User: What surface does this 71-residue minibinder cover on its target, a thioredoxin domain-containing protein from unclassified Betaproteobacteria?

Target: MVLVNFWATWCEPCRDEMPGIERLRRSLEGRPFAVLAVNLAEPPSRIRAFLEKMPLGFPVLLDRDTAAAKAWKARILPASFLIGADGRIRYSTVGELDWSQDTVRRAVVALLPR

Starting binder: QISEKQFENVFLAIMLAQFEEKGLSSDKPVRFELILGKKEYSIEAKRKDFPEAFKKFFEKLGEEFFKFLQQ

The predicted pose of the binder on its target:
Amino acid sequence: MVLVNFWATWCEPCRDEMPGIERLRRSLEGRPFAVLAVNLAEPPSRIRAFLEKMPLGFPVLLDRDTAAAKAWKARILPASFLIGADGRIRYSTVGELDWSQDTVRRAVVALLPR
Amino acid sequence: QISEKQFENVFLAIMLAQFEEKGLSSDKPVRFELILGKKEYSIEAKRKDFPEAFKKFFEKLGEEFFKFLQQ
């Protein structure tokens, strides 16, 4: 399962949920779960400067022209998608979520393959 | 542990969306960029060369990428 998260460094609710996403990722180490962050319209240097202050354990894919964001209809940030092993969207959300909250974490675990 | 193939498929879907938004007639290379911890990776490919370029790009990321995901 992959959590795809669309974000930007200027997006306060994006920044606010990042620590919770990192806590979720750490809590699922060894399980079939990964995070892929997609950054909207920012150069590598700005993203690196942000990551120095907030180290994250997941990769950041650059979407400089917002082409991926447009195709995925991530118009309002943050936007998140849980992608199952079959490539289907199992869940999507717009806006800040505490991904490390126990009820959310259990819902994610229930979607993992067994 | 996540399957390398499962993650590749999600990665590919995002990269293909970037090609689709630029139109089908573009002969210009598209640049793909990734930050992984403190490292930056990039690859540039035309649409016609993308299947091979993606394969090489993901092979380059392979071991370091999965080590990073499993920290």
């Amino acid at each position: 399962m992959v959590l795809v998260n669309f974000w930007a460094t200027w997006c306060e609710p994006c920044r606010d949920e990042m620590p919770g996403i990192e806590r979720l990722r750490r809590s699922l180490e060894g399980r079939p779960f990964a995070v892929l962050a997609v950054n909207l319209a920012e150069p590598p240097s700005r993203i690196r400067a942000f990551l120095e202050k907030m180290p994250l354990g997941f990769p950041v894919l650059l979407d400089r022209d917002t082409a991926a964001a447009k195709a995925w209809k991530a118009r309002i940030l943050p936007a998140s998608f849980l992608i199952g092993a079959d490539g289907r969207i199992r869940y999507s959300t717009v806006g800040e979520l505490d991904w490390s909250q126990d009820t959310v974490r259990r819902a994610v675990v229930a979607l993992l393959p067994r | 542990q996540i399957s390398e193939k499962q993650f590749e498929n999600v990665f590919l879907a995002i990269m293909l969306a970037q090609f689709e938004e630029k139109g089908l007639s573009s002969d210009k290379p598209v640049r793909f960029e990734l930050i992984l911890g403190k490292k930056e990776y990039s690859i540039e490919a035309k649409r016609k060369d993308f299947p091979e370029a993606f394969k090489k790009f993901f092979e380059k990321l392979g071991e370091e990428f999965f080590k990073f995901l499993q920290q």

Model: It covers a largely hydrophobic stretch of the target's strands and the neighbouring helices and loops, with charged residues along the rim. The structures and the effects on binding discussed here are all computed predictions, not measurements.

User: Call the best design so far the template. How does binding shift, if at all, with the binder swap L69V?

Model: It isn't predicted to shift, so the starting template stays. Leu69, in the binder's second helix, rests on target Pro59. The shorter valine only grazes the target, while binder Phe7 picks up Pro59, which may compensate.

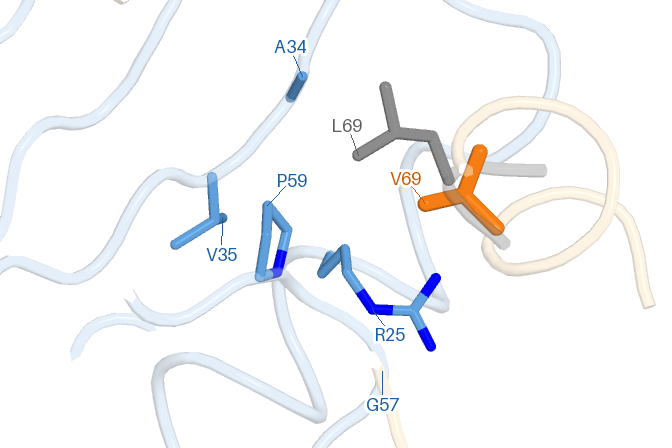
L69V near target Arg25, Gly57 and Pro59, with the old side chain gray, the new one orange and target residues blue. Dashes in these pictures mark polar contacts in a single prediction; some don't hold up in repeat predictions, and the text doesn't count them.

User: Should the L34S design bind worse than the template?

Model: Yes, it is predicted to bind worse. Leu34, in the binder's first strand, lies against target Pro59 and Leu61. Serine trades that packing for a hydrogen bond to the target's Val60 backbone, apparently a poor exchange on a greasy surface.

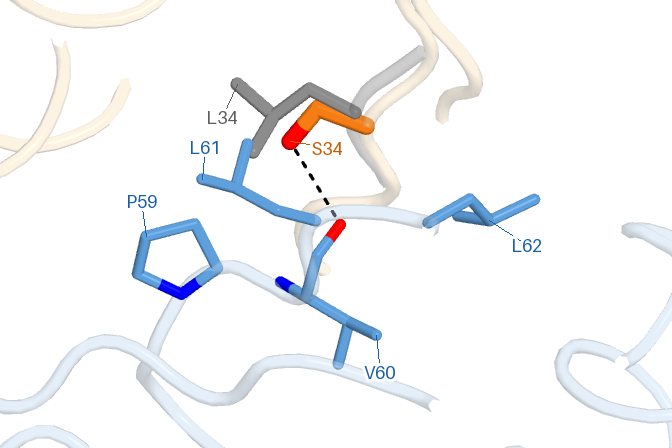
L34S beside target Pro59, Val60 and Leu61.

User: What's the effect of Q6I?

Model: Negative, as modelled. Gln6, in the binder's first helix, touches target Ala85, and isoleucine adds target Val2. However, binder Ile2 leaves target Pro32 and Ala34, and binder Gln1 loses its backbone hydrogen bond with target Gly30. Those losses may outweigh the new packing in this template.

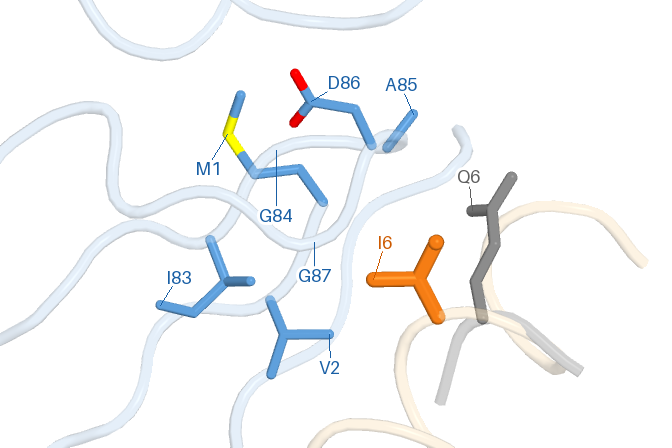
Q6I near target Val2, Ile83 and Ala85.

User: Characterise the effect of E33D with L69Y.

Model: Unfavourable: predicted binding suffers. In the binder's first strand, Asp33 keeps glutamate's backbone pairing with target Leu62 and its salt bridge to target Arg64, but binder Arg31 now sits near that like-charged arginine. Binder Tyr69 merely brushes target Pro59, where leucine packs. Neither swap can be blamed alone.

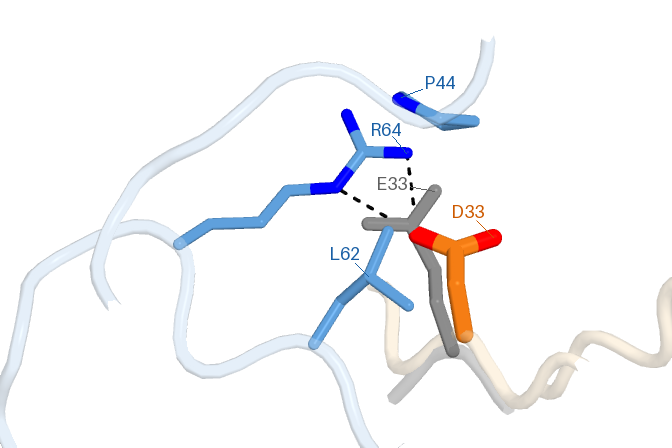
E33D with target Pro44, Leu62 and Arg64.

User: Does binding shift with F68L?

Model: No appreciable shift is predicted, and the template stays. Phe68, in the binder's second helix, covers target Gly57, Phe58 and Pro59, whereas leucine finds no lasting contact. Binder Phe7 again reaches target Pro59, possibly cushioning the loss.

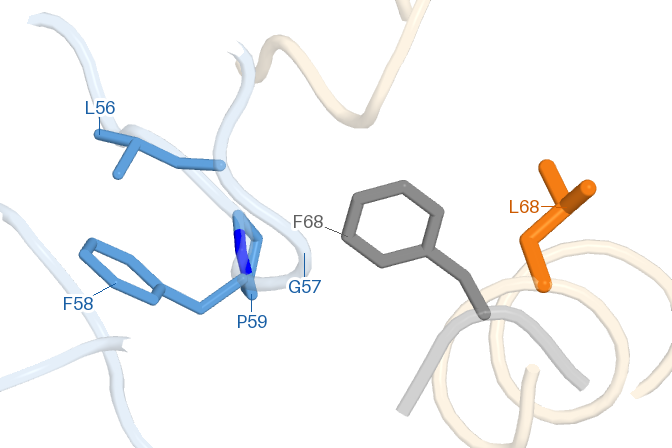
F68L by target Gly57, Phe58 and Pro59.

User: Should Q6I with K22F bind worse than the template?

Model: Yes, weaker binding is expected. Binder Ile6 again adds target Val2 while the binder's first two residues lose their hold. In a binder loop, Phe22 leans on target Asp65 but cannot form lysine's salt bridge with it. Either change could contribute.

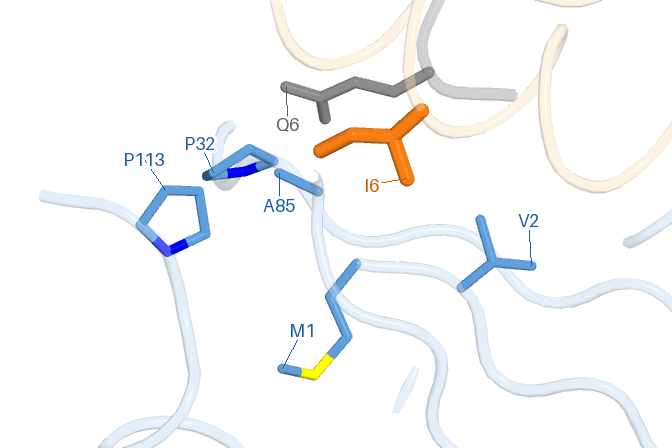
Q6I near target Val2, Pro32 and Ala85.

User: What do E33D and Q71Y do together?

Model: Negative, in the prediction. The binder's last residue only skims target Glu29, whether glutamine or tyrosine. Binder Asp33 retains glutamate's contacts, but binder Arg31 again approaches target Arg64. Repulsion could explain both E33D designs, though neither isolates that swap.

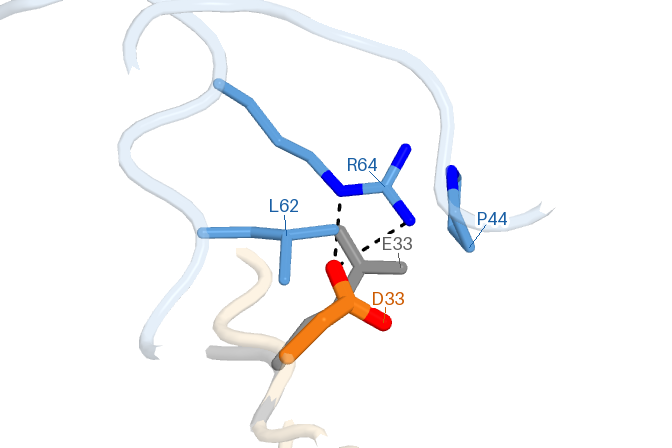
E33D beside target Leu62 and Arg64.

User: How would you characterise L34E?

Model: Strongly unfavourable: predicted binding suffers greatly. The binder can no longer be placed reliably, so there are no new contacts to read. Glutamate would put a charge where leucine covers target Pro59 and Leu61. Together with the serine result, this suggests the position needs a hydrophobic side chain.

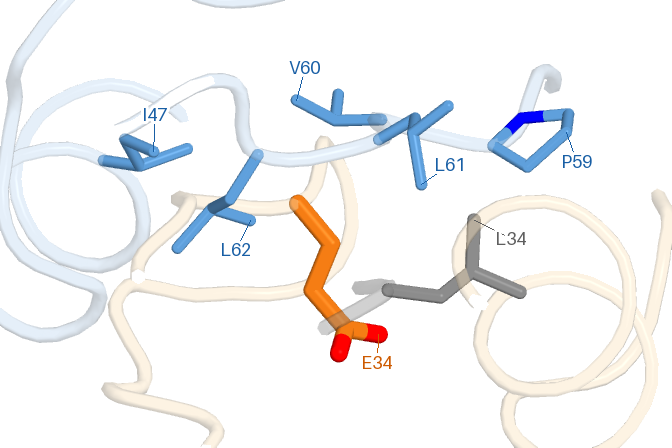
L34E laid onto the template's pose, near target Pro59, Val60 and Leu61.

User: Which way, if any, does I14A move binding?

Model: Sharply downward, by prediction. Ile14 reaches from the binder's first helix into a hydrophobic pocket formed by target Val4, Leu36, Val38, Leu61 and Trp72. With alanine, no dependable arrangement of the complex emerges. A lone methyl group probably leaves too much of that pocket empty.

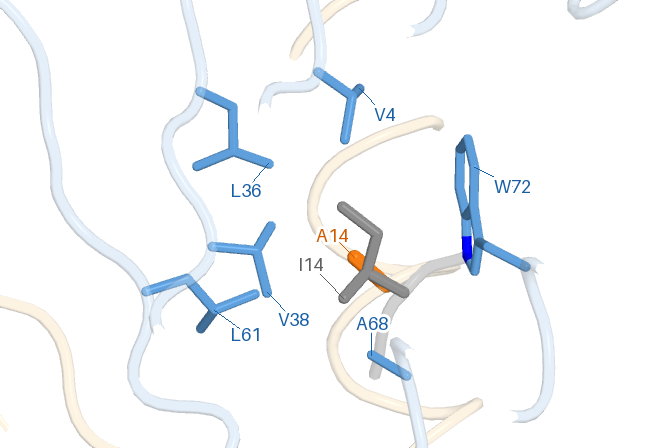
I14A among target Val4, Leu36, Val38, Leu61 and Trp72.

User: Should F7Y with V30K bind worse than the template?

Model: No, it is predicted to bind better, and this design becomes the template. In the binder's first helix, Tyr7 keeps phenylalanine's packing against target Val2, Ala34 and Leu36 and adds a hydrogen bond to the target's Val35 backbone. In the binder's first strand, Val30 has no steady partner, but Lys30 forms a salt bridge with target Asp65, taking over from binder Lys22. Both are plausible gains, and their shares can't be separated.

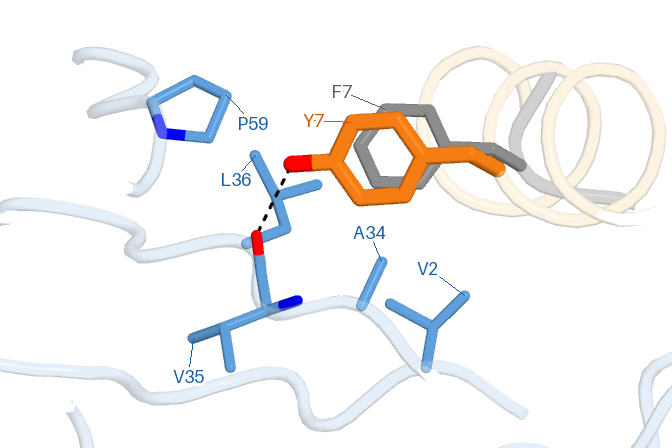
F7Y with target Val2, Ala34, Val35 and Leu36.

User: What's the effect of Q18K with F68W?

Model: Negative, as computed. Gln18, in the binder's first helix, hydrogen bonds to target Asp63 and the Leu62 backbone. Lysine instead forms salt bridges with target Asp63 and Asp65 and touches target Ala67 as well as Ala68. Binder Trp68 meets target Gly57 and Phe58, just as phenylalanine does. These contacts don't explain the decline.

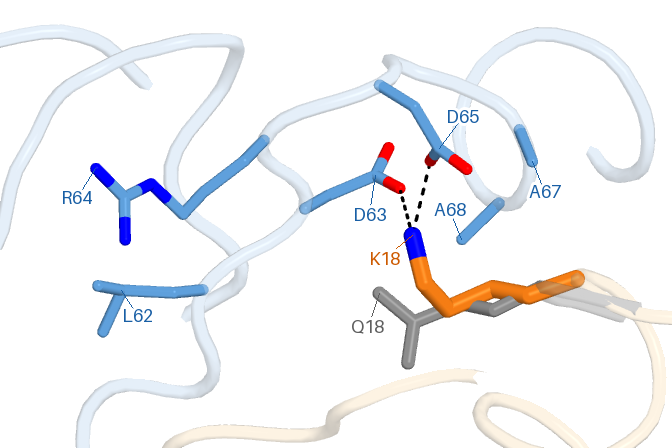
Q18K near target Asp63, Asp65, Ala67 and Ala68.

User: Characterise the effect of Q18A.

Model: Favourable: predicted binding improves, and the swap joins the template. Alanine gives up glutamine's hydrogen bonds and sits against target Ala67 and Ala68, while binder Glu21 gains contact with target Ala67 and Lys70. A small nonpolar side chain may fit this helix more closely, without the cost of stripping water from a polar group.

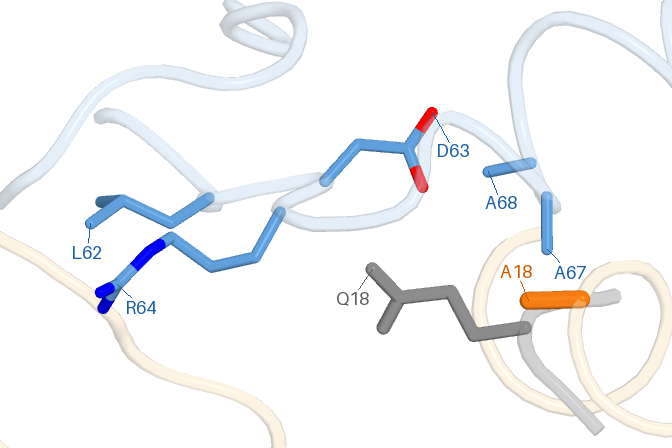
Q18A beside target Asp63, Ala67 and Ala68.

User: How does binding shift, if at all, with E40D and L69Y?

Model: It shifts downward in the prediction. Asp40, in the binder's second strand, preserves glutamate's packing and salt bridge with target Arg48. Binder Tyr69 leaves target Pro59 to hydrogen bond with the backbone of target Phe33 and Ala34, and binder Phe68 also loses the proline. Uncovering it may matter, but so may shortening the acid.

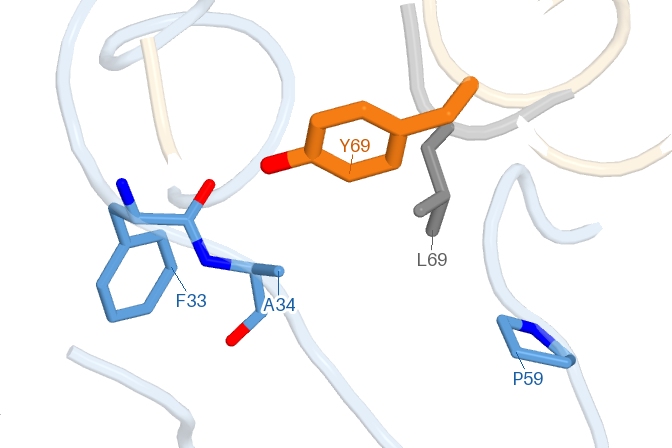
L69Y with target Phe33, Ala34 and Pro59.

User: Is F68L with L69N likely to bind worse than the template?

Model: Yes, worse as modelled. Both binder positions let go of the target loop around Pro59 and only graze the surface near target Arg25. F68L and L69V are each tolerated in the starting design, so losing both contacts may be the problem, although asparagine's polarity and the changed template could also count.

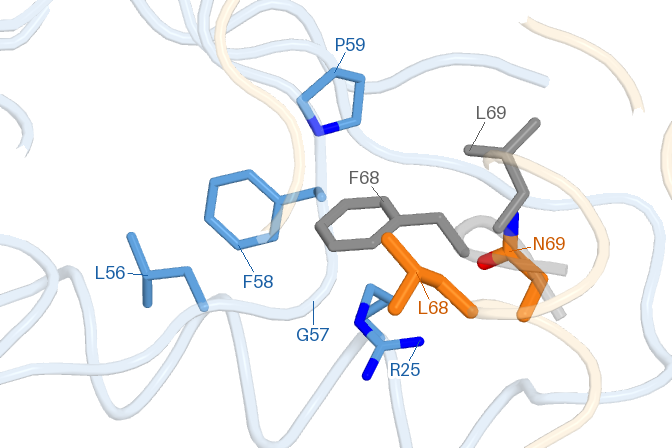
F68L and L69N near target Arg25, Gly57, Phe58 and Pro59.

User: And I14L with L34F?

Model: Negative, by prediction. Binder Leu14 stays in the pocket, exchanging target Val4 for Val38, and binder Phe34 keeps leucine's contact with target Leu61. Binder Phe68 slips off target Pro59. Since both swaps remain hydrophobic, shape seems to matter at one position or both.

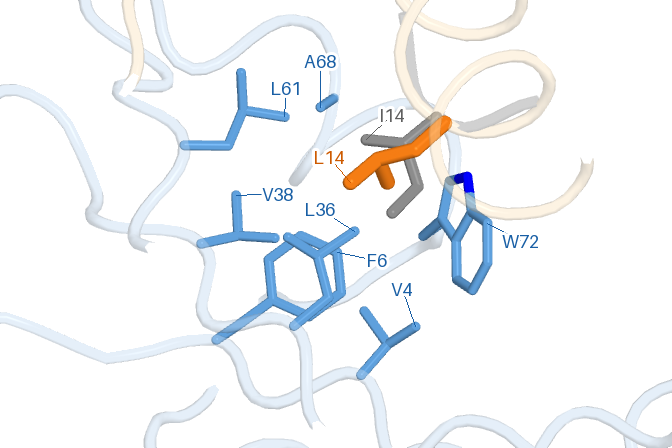
I14L among target Val4, Leu36, Val38, Leu61 and Trp72.

User: Characterise Q6I combined with F65L.

Model: Favourable: computed binding improves, and both swaps enter the template. Binder position 6 moves from target Ala85 to Pro32, Phe33 and Ala34. In the binder's second helix, Leu65 only brushes target Pro59, where phenylalanine packs. Isoleucine here covers the patch that binder Ile2 vacates in the earlier Q6I designs, which may explain the different outcome. With another template and partner swap, though, it can't take sole credit.

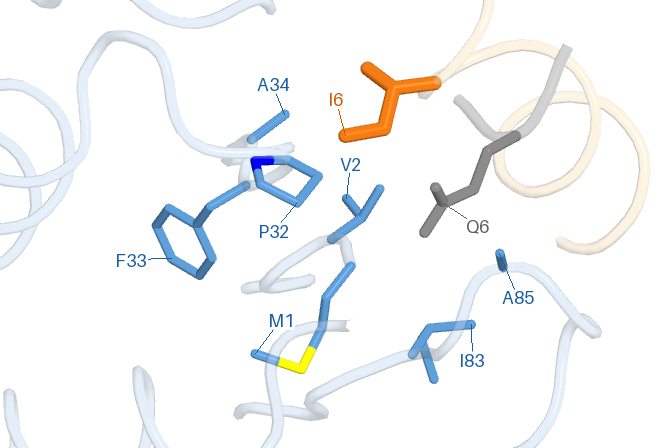
Q6I with target Pro32, Phe33, Ala34 and Ala85.

User: Do K5E and V10A together shift binding?

Model: Predicted binding stays about level, so neither is kept. Both lie in the binder's first helix, where position 5 has no stable target contact with either charge. Binder Ala10 keeps valine's contact with target Val2 but loses Ile83, while binder Ile14 gains target Leu36, perhaps offsetting the loss.

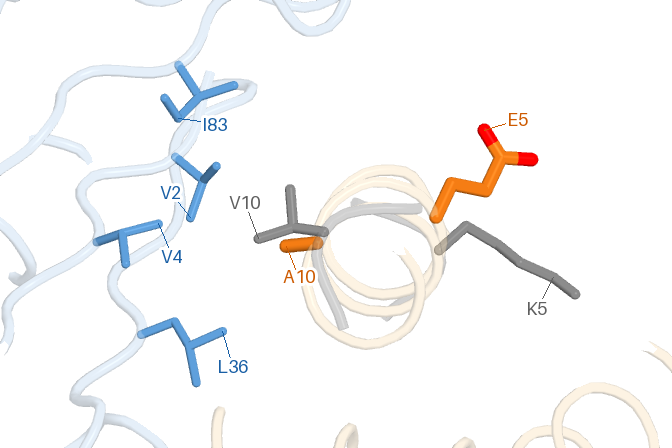
V10A and K5E with target Val2, Val4, Leu36 and Ile83.

User: Should Y7F with I35L bind worse than the template?

Model: Yes, far worse, according to the prediction. Without the hydroxyl, binder Phe7 loses the hydrogen bond to target Val35. In the binder's first strand, Leu35 keeps isoleucine's backbone pairing with target Val60 but trades target Pro44 for Arg48. Binder Ile6 also retreats from target Pro32, Phe33 and Ala34 to Ala85. The tyrosine may therefore help position the first helix, though I35L could share the blame.

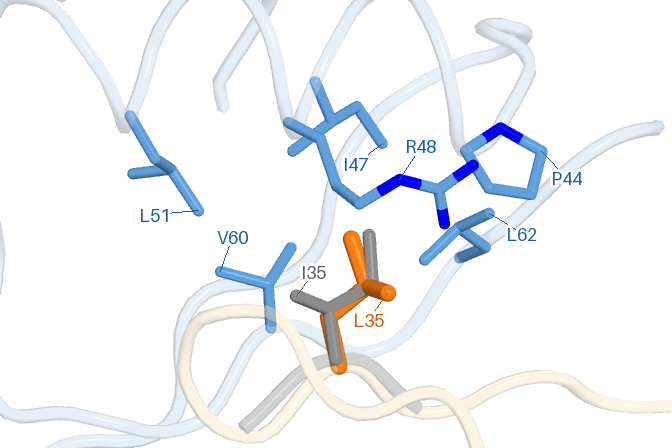
I35L among target Pro44, Ile47, Arg48, Val60 and Leu62.

User: Which design is best overall?

Model: The one carrying Q6I, F7Y, Q18A, V30K and F65L. It is predicted to bind far better than the start, with a confidently modelled interface.

Its sequence: QISEKIYENVFLAIMLAAFEEKGLSSDKPKRFELILGKKEYSIEAKRKDFPEAFKKFFEKLGEELFKFLQQ

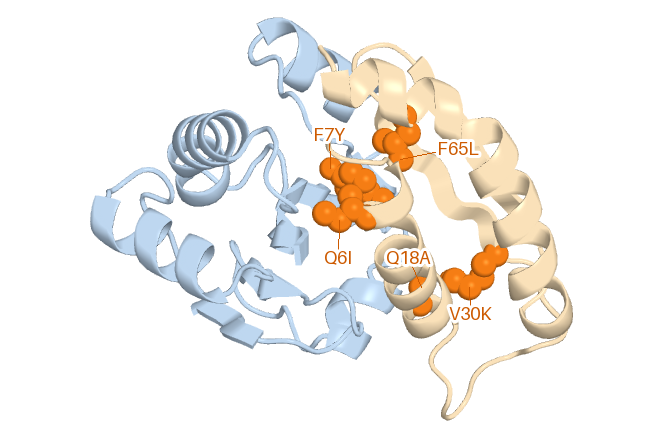
The whole final complex, with the target pale blue, the binder pale orange and side chains that differ from the start as orange spheres.

User: What does this target want from a binder?

Model: The predictions favour a well-fitted hydrophobic centre: binder Ile14 in the pocket by target Val4, Leu61 and Trp72, and binder Leu34 on target Leu61. Alongside, binder Glu33 and Ile35 pair with the backbone of target Leu62 and Val60.

On the binder's first helix, they favour tyrosine at position 7, reaching the target's Val35 backbone, and a small alanine at 18, facing target Ala67 and Ala68. Binder Ile6 appears useful only where it reaches the patch around target Pro32. At the rim, the best design pairs binder Lys30, Glu33 and Glu40 with target Asp65, Arg64 and Arg48 respectively, and keeps binder Phe68 over target Pro59.

Above all, the predictions argue against shrinking binder position 14 or making 34 polar or charged. More tentatively, since the swaps come in pairs, they disfavour shortening the rim glutamates, reshaping the central hydrophobic side chains, or giving up the packing of binder positions 68 and 69 together. An added hydrogen bond or salt bridge is no guarantee of better predicted binding on this surface.